Biochemist: The target is a transcriptional repressor from Chloroflexota, possibly just one domain of it.

Target sequence: MLYYAKLCKYKDLHMSCGERLAHELRKNGYRVTAQRTILLETIAHLGGHLSVQDIYQAAQQRLPGLNLATVYRTIDSLRDADLIDGYALGSEPMQFALRDREHPHGHLVCRNCGVVDDLDLSLVKSFAGDVRSAAGFHIDGSHLTLQGLCSACASDRSARSTGKA

Starting minibinder: GLKEQFKEFLEEVKKYGGDELEDDIEDFKENLKNYIENNKDKPKEEIEKGIEKAMKLFLKYIKEYAKQQ

Here is the predicted structure of the unmutated complex.
Amino acid sequence: MLYYAKLCKYKDLHMSCGERLAHELRKNGYRVTAQRTILLETIAHLGGHLSVQDIYQAAQQRLPGLNLATVYRTIDSLRDADLIDGYALGSEPMQFALRDREHPHGHLVCRNCGVVDDLDLSLVKSFAGDVRSAAGFHIDGSHLTLQGLCSACASDRSARSTGKA
Amino acid sequence: GLKEQFKEFLEEVKKYGGDELEDDIEDFKENLKNYIENNKDKPKEEIEKGIEKAMKLFLKYIKEYAKQQ
Repeated sequence: MLYYAKLCKYKDLHMSCGERLAHELRKNGYRVTAQRTILLETIAHLGGHLSVQDIYQAAQQRLPGLNLATVYRTIDSLRDADLIDGYALGSEPMQFALRDREHPHGHLVCRNCGVVDDLDLSLVKSFAGDVRSAAGFHIDGSHLTLQGLCSACASDRSARSTGKA
Repeated sequence: GLKEQFKEFLEEVKKYGGDELEDDIEDFKENLKNYIENNKDKPKEEIEKGIEKAMKLFLKYIKEYAKQQ
């Protein structure tokens, strides 16, 4: 099972993120139906980099008969409103990640327990500068998702995991 | 039955706000059409139960949506 509750570890964040996205879409002239709200909440709960198929699979239980085209249309609205970024790497499926326009941040994913923490962009600034200097490439820090071990898992070496989820 | 549940569904939707729910109703109709097409080889009774579930879920979500407005 996906770590919905653990991916939204900030108080009221997953509800607030979905409502915030709906509010921003309305400000940009879009009507936000219950279906779209459910999709926005699904996207916010999943977090990280998502394919359309990831979103579709996660939302189907709440939206019987959901059409994949509906998911694409919702993502298009978010892109038009500058609320989500997308990219493609060669022939791989398009991937998308939410933008937090008020508190832009990347993501840190623990490969052991799956907890997701925010990556503060101030921590990325020096690295991004080095990349720009060395390669001329401008990193979008709010699209960084880095894998590692959270502090709990790092201190609980291979012998056992720290705490319970 | 299902016919009675559909009438109750339409009346409840009107209660939550007519024109503001026109887009929600269109979303639901599109999903219902897709559901029926995807399940056309199943027994009619099974399809009908799925429609009942879909209507129940839709009403749940528009009630939640209306509270946020």

Structural biologist: Every structure and binding outcome here is a computed prediction, not a measurement.

Biochemist: The first candidate is Tyr65→Arg, in binder helix 3, where tyrosine rests against target Ala34. Would it improve on the starting design?

Structural biologist: Yes, it is a predicted improvement and becomes the baseline. Arginine only grazes Ala34, but binder Tyr35 gains contact with target Pro64 and Gly65, and binder Tyr61 with target Thr37. The benefit may be indirect.

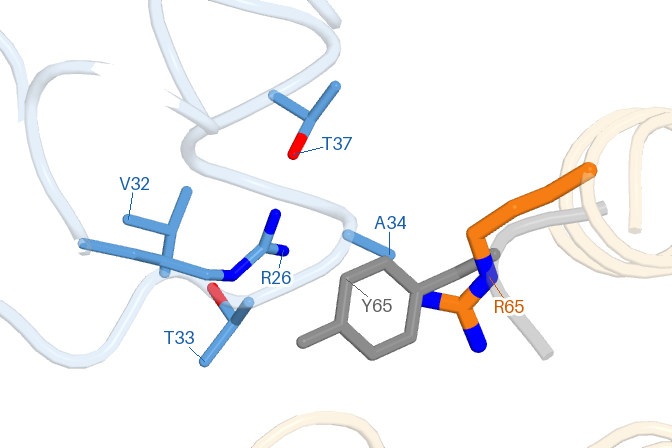
Tyr65→Arg near target Arg26, Val32 and Ala34, with the old side chain gray, the new one orange and target residues blue. Only one of the repeated predictions is pictured each time, with dashes for its possible hydrogen bonds; a bond that most other predictions lack is treated as absent in the text.

Biochemist: Should Glu20→Trp be avoided? This helix 2 glutamate forms a salt bridge with target Arg26.

Structural biologist: Yes, predicted binding drops sharply. Tryptophan finds no lasting contact, and binder Arg65 sits near Arg26. Losing the negative charge probably leaves their repulsion unbalanced.

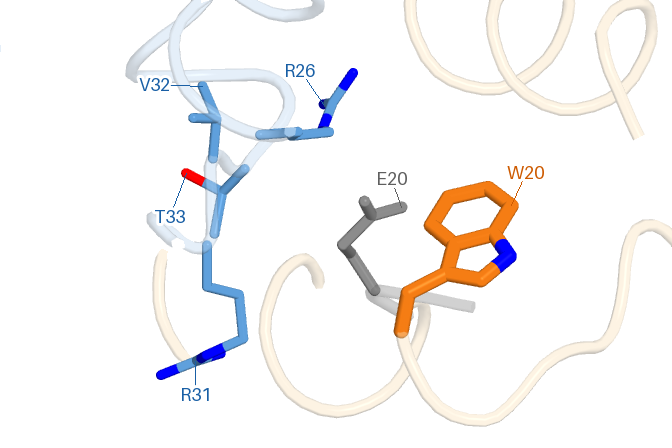
Glu20→Trp near target Arg26 and Arg31.

Biochemist: What should Asn31→Met do? This helix 2 asparagine hydrogen-bonds to target Gln35 and touches target Gly65.

Structural biologist: It is expected to enhance binding, so it joins the baseline. Methionine lies against target Leu63 and Gly65, while binder Leu57 and Phe58 gain contact with target Ile38 and Gln35, respectively. Nonpolar packing here seems worth more than the hydrogen bond.

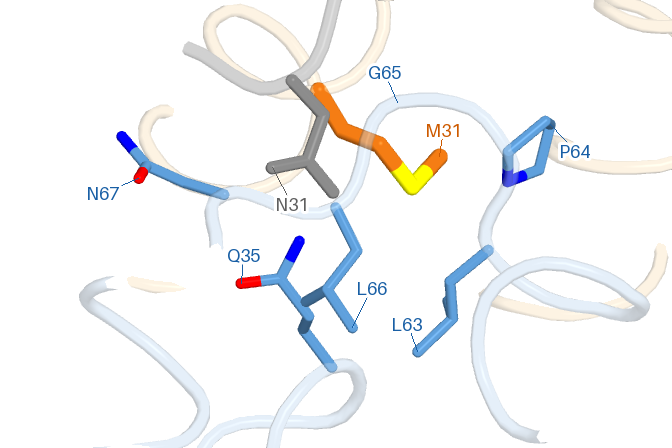
Asn31→Met near target Gln35, Leu63 and Gly65.

Biochemist: How does Asp27→Glu rank against the baseline? The aspartate hydrogen-bonds to target Thr33 and touches Gln35.

Structural biologist: They look equivalent in the prediction, so aspartate stays. Glutamate loses Gln35 but keeps the Thr33 bond, which may matter more.

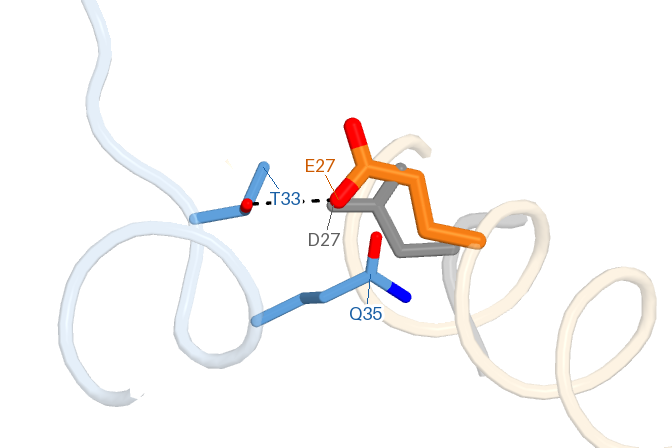
Asp27→Glu beside target Thr33 and Gln35.

Biochemist: Would Glu30→Asp/Gln68→Lys be an improvement? Glu30 hydrogen-bonds to target Asn67, and Gln68, near the binder's end, touches target Met15.

Structural biologist: No, it is a large predicted setback. Lysine forms a salt bridge with target Glu19, but aspartate has no stable partner, and binder Phe58 loses target Gln35, Ile38 and Leu63. That lost packing may be the cost, though neither change can be singled out.

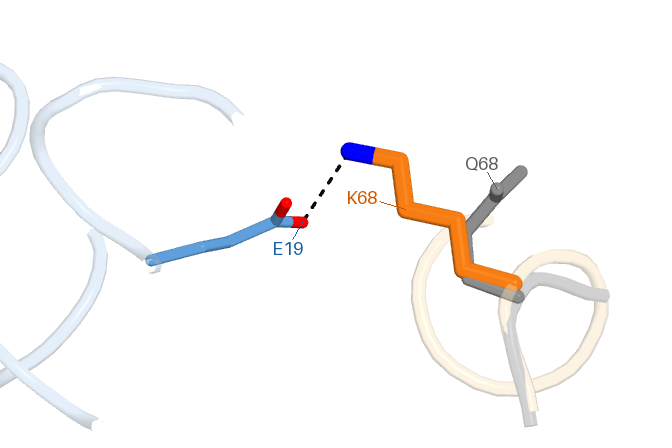
Gln68→Lys near target Glu19, with the old binder laid onto the new pose.

Biochemist: Should we avoid Asp24→Lys? The aspartate touches target Thr33 and hydrogen-bonds to the Ala34 backbone.

Structural biologist: Yes, it is predicted to be far worse, with no reliable placement on the target. Any explanation is tentative, but lysine cannot accept a hydrogen bond from a backbone amide as aspartate can.

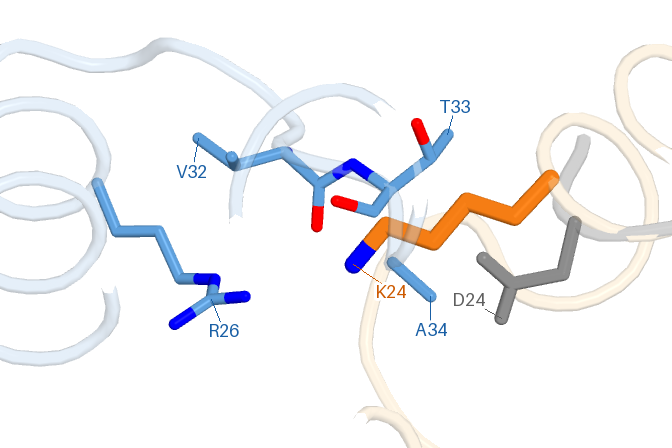
Asp24→Lys near target Thr33 and Ala34, with the variant laid onto the earlier design's pose.

Biochemist: What is expected of Tyr35→Lys, where the helix 2 ring leans on target Pro64?

Structural biologist: Essentially no effect on predicted binding, so tyrosine stays. Lysine also touches Pro64, suggesting that its hydrocarbon stem can replace the ring.

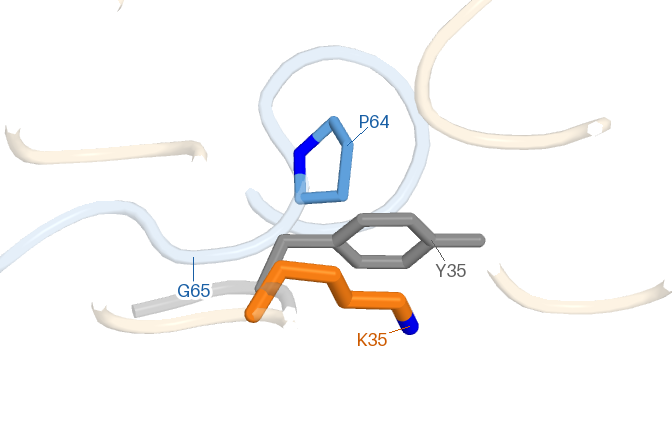
Tyr35→Lys beside target Pro64 and Gly65.

Biochemist: Which ranks higher, Leu57→Phe or the baseline? This helix 3 leucine contacts target Ile38 and Arg62.

Structural biologist: The baseline is predicted to bind more strongly. Phenylalanine keeps both contacts, but neighboring binder Phe58 trades target Gln35 and Ile38 for Ala34. The larger ring probably disturbs the fit.

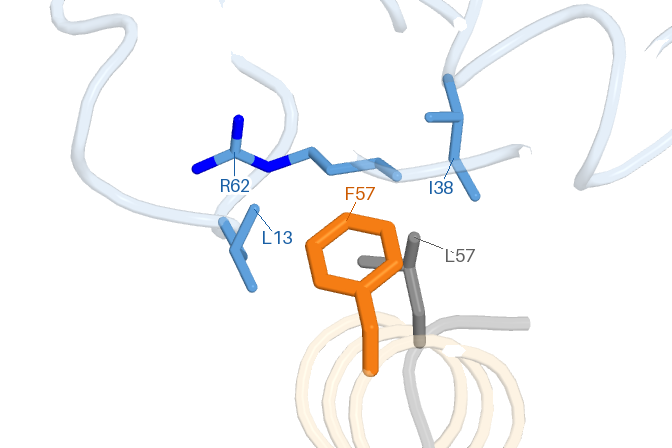
Leu57→Phe near target Ile38 and Arg62.

Biochemist: Would Arg65→Ile improve things? The arginine now lies against target Arg26, despite their like charges.

Structural biologist: No, the model shows a large setback. Isoleucine touches target Ala34, but binder Leu57 and Phe58 both lose target Ile38, and Phe58 loses Gln35. With tyrosine also trailing arginine, a long, flexible, polar side chain may seat this helix best.

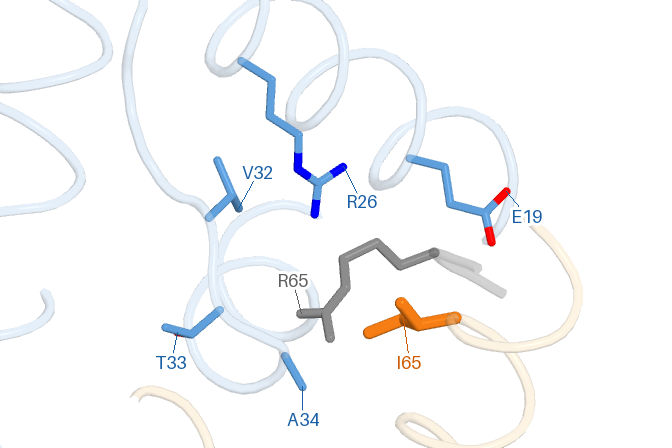
Arg65→Ile near target Arg26 and Ala34.

Biochemist: Should Asp23→Met be avoided? The aspartate forms a salt bridge with target Arg31.

Structural biologist: Not necessarily; it is predicted to be neutral, and the baseline stands. Methionine lies along target Arg31 and Thr33, perhaps compensating for the lost charge pair.

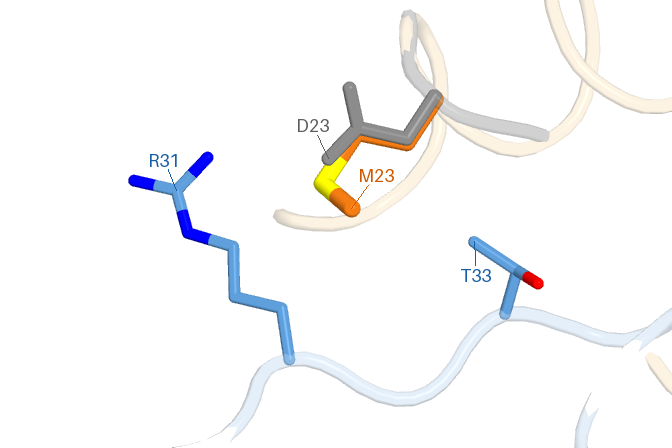
Asp23→Met beside target Arg31 and Thr33.

Biochemist: What effect should Glu64→Lys have? This helix 3 glutamate only brushes target Glu19.

Structural biologist: No real effect is expected, so glutamate stays. Lysine makes a salt bridge with Glu19, but if the pair is exposed to water, it may add little.

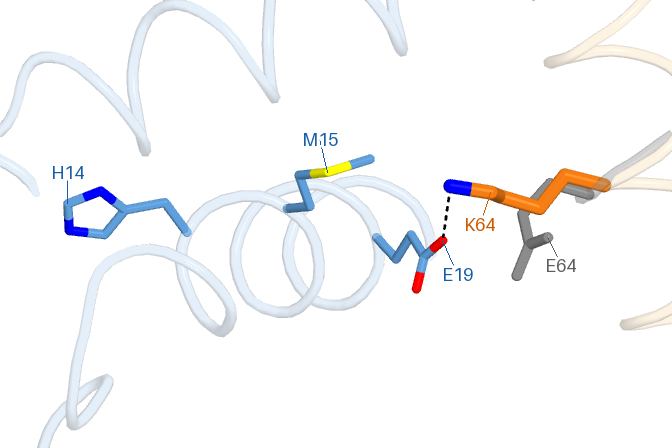
Glu64→Lys near target Glu19.

Biochemist: How does Tyr61→Glu/Glu64→Ala rank? Tyr61 touches target Ala34, Thr37, Ile38, Glu41 and Arg62, hydrogen-bonding to the last two, while Glu64 grazes target Glu19.

Structural biologist: Level with the baseline in the prediction, so neither is kept. Glu61 retains Ala34 and Ile38 but approaches the like-charged Glu19, which Ala64 scarcely reaches. The contacts don't explain why losing so much costs so little.

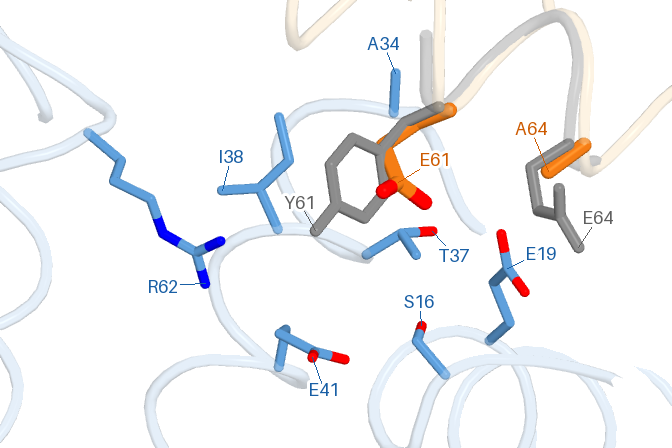
Tyr61→Glu/Glu64→Ala near target Glu19, Ala34, Ile38, Glu41 and Arg62.

Biochemist: Would Glu30→Asn, at the residue hydrogen-bonded to target Asn67, improve the baseline?

Structural biologist: No, it is a lateral move in the model and is set aside. Asparagine makes no persistent contact, so that bond seems dispensable, and its loss alone probably doesn't explain the Glu30→Asp/Gln68→Lys result.

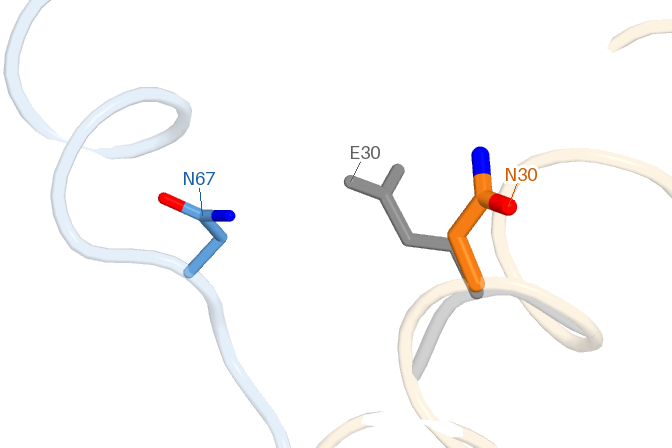
Glu30→Asn near target Asn67.

Biochemist: Should Tyr61→Gln be avoided, given the tyrosine's reach from target Ala34 to Glu41 and Arg62?

Structural biologist: Not necessarily; predicted binding holds, though tyrosine stays. Glutamine touches target Ala34, Thr37 and Ile38 and hydrogen-bonds to Glu19. All three side chains tried here reach Ala34 and Ile38, which may be enough.

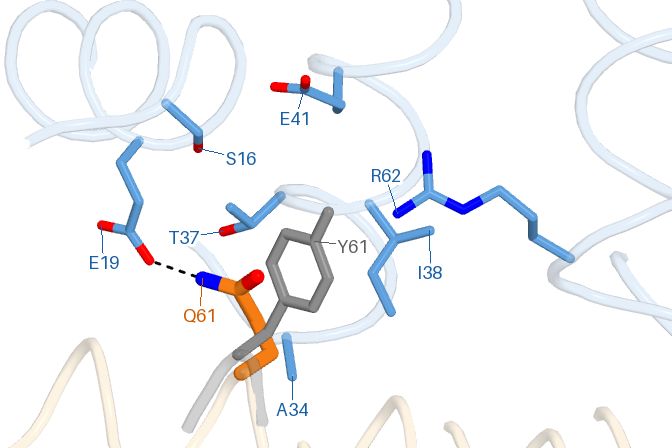
Tyr61→Gln near target Glu19, Ala34, Thr37 and Ile38.

Biochemist: What is expected of Met31→Phe/Gly50→Ala? Met31 contacts target Leu63 and Gly65, while Gly50, in helix 3, has no regular target contact.

Structural biologist: Enhanced binding is expected, and both enter the baseline. Phenylalanine adds target Pro64, and binder Asn34 gains a hydrogen bond to the target's Leu66 backbone. Ala50 also lacks a target partner. The ring may cover the loop better and alanine may steady its helix, but their contributions can't be separated.

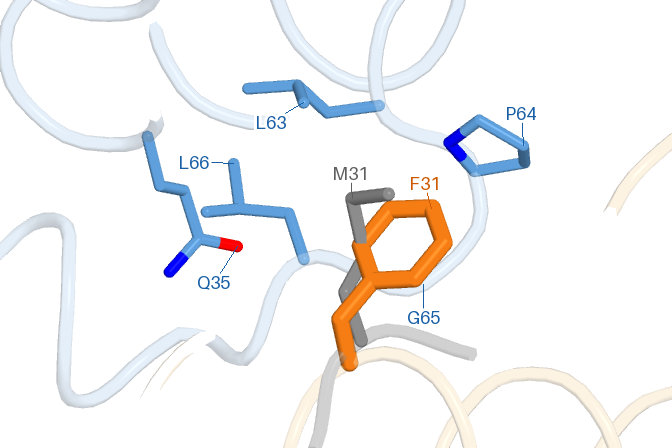
Met31→Phe against target Leu63, Pro64 and Gly65.

Biochemist: How does Asp19→Glu/Asp23→Ile rank? Asp19, in a binder loop, grazes target Arg31, and Asp23 now only brushes Arg31 and Thr33.

Structural biologist: The baseline is predicted to be far stronger. The candidate has no trustworthy bound arrangement, and such faint original contacts don't explain why. Either change, or both, could be responsible.

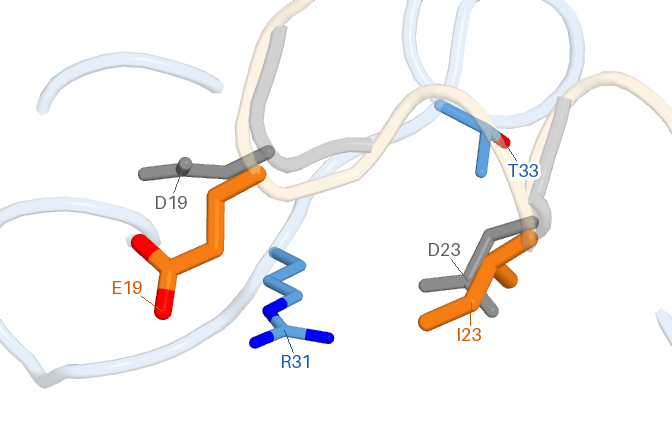
Asp19→Glu/Asp23→Ile near target Arg31 and Thr33, with the variant laid onto the earlier design's pose.

Biochemist: Which design comes out best overall?

Structural biologist: The one carrying Asn31→Phe/Gly50→Ala/Tyr65→Arg. Its predicted binding is far better than the starting design's, and its interface is modelled with confidence.

Final sequence: GLKEQFKEFLEEVKKYGGDELEDDIEDFKEFLKNYIENNKDKPKEEIEKAIEKAMKLFLKYIKERAKQQ

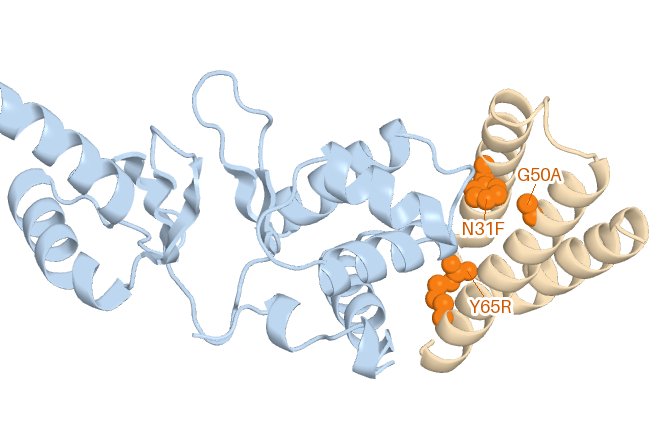
The final complex, with the target pale blue, the binder pale orange and side chains that differ from the start as orange spheres.

Biochemist: So what does this target want from a binder?

Structural biologist: On binder helix 2, the predictions favor acidic Glu20 facing target Arg26, Asp24 at the target's Ala34 backbone, and either acid at 27 for target Thr33. They favor a large nonpolar residue at 31 against the target's Leu63–Gly65 loop, with binder Asn34 bonding to the backbone nearby.

On helix 3, they favor leucine at 57 against target Ile38, Phe58 against target Gln35 and Leu63, and arginine at 65. Binder positions 23, 30, 35, 61 and 64 each tolerate some substitution, and new salt bridges to target Glu19 bring no evident gain.

The predictions argue against tryptophan at binder position 20, lysine at 24, phenylalanine at 57 and isoleucine at 65, and against the pairs Glu30→Asp/Gln68→Lys and Asp19→Glu/Asp23→Ile.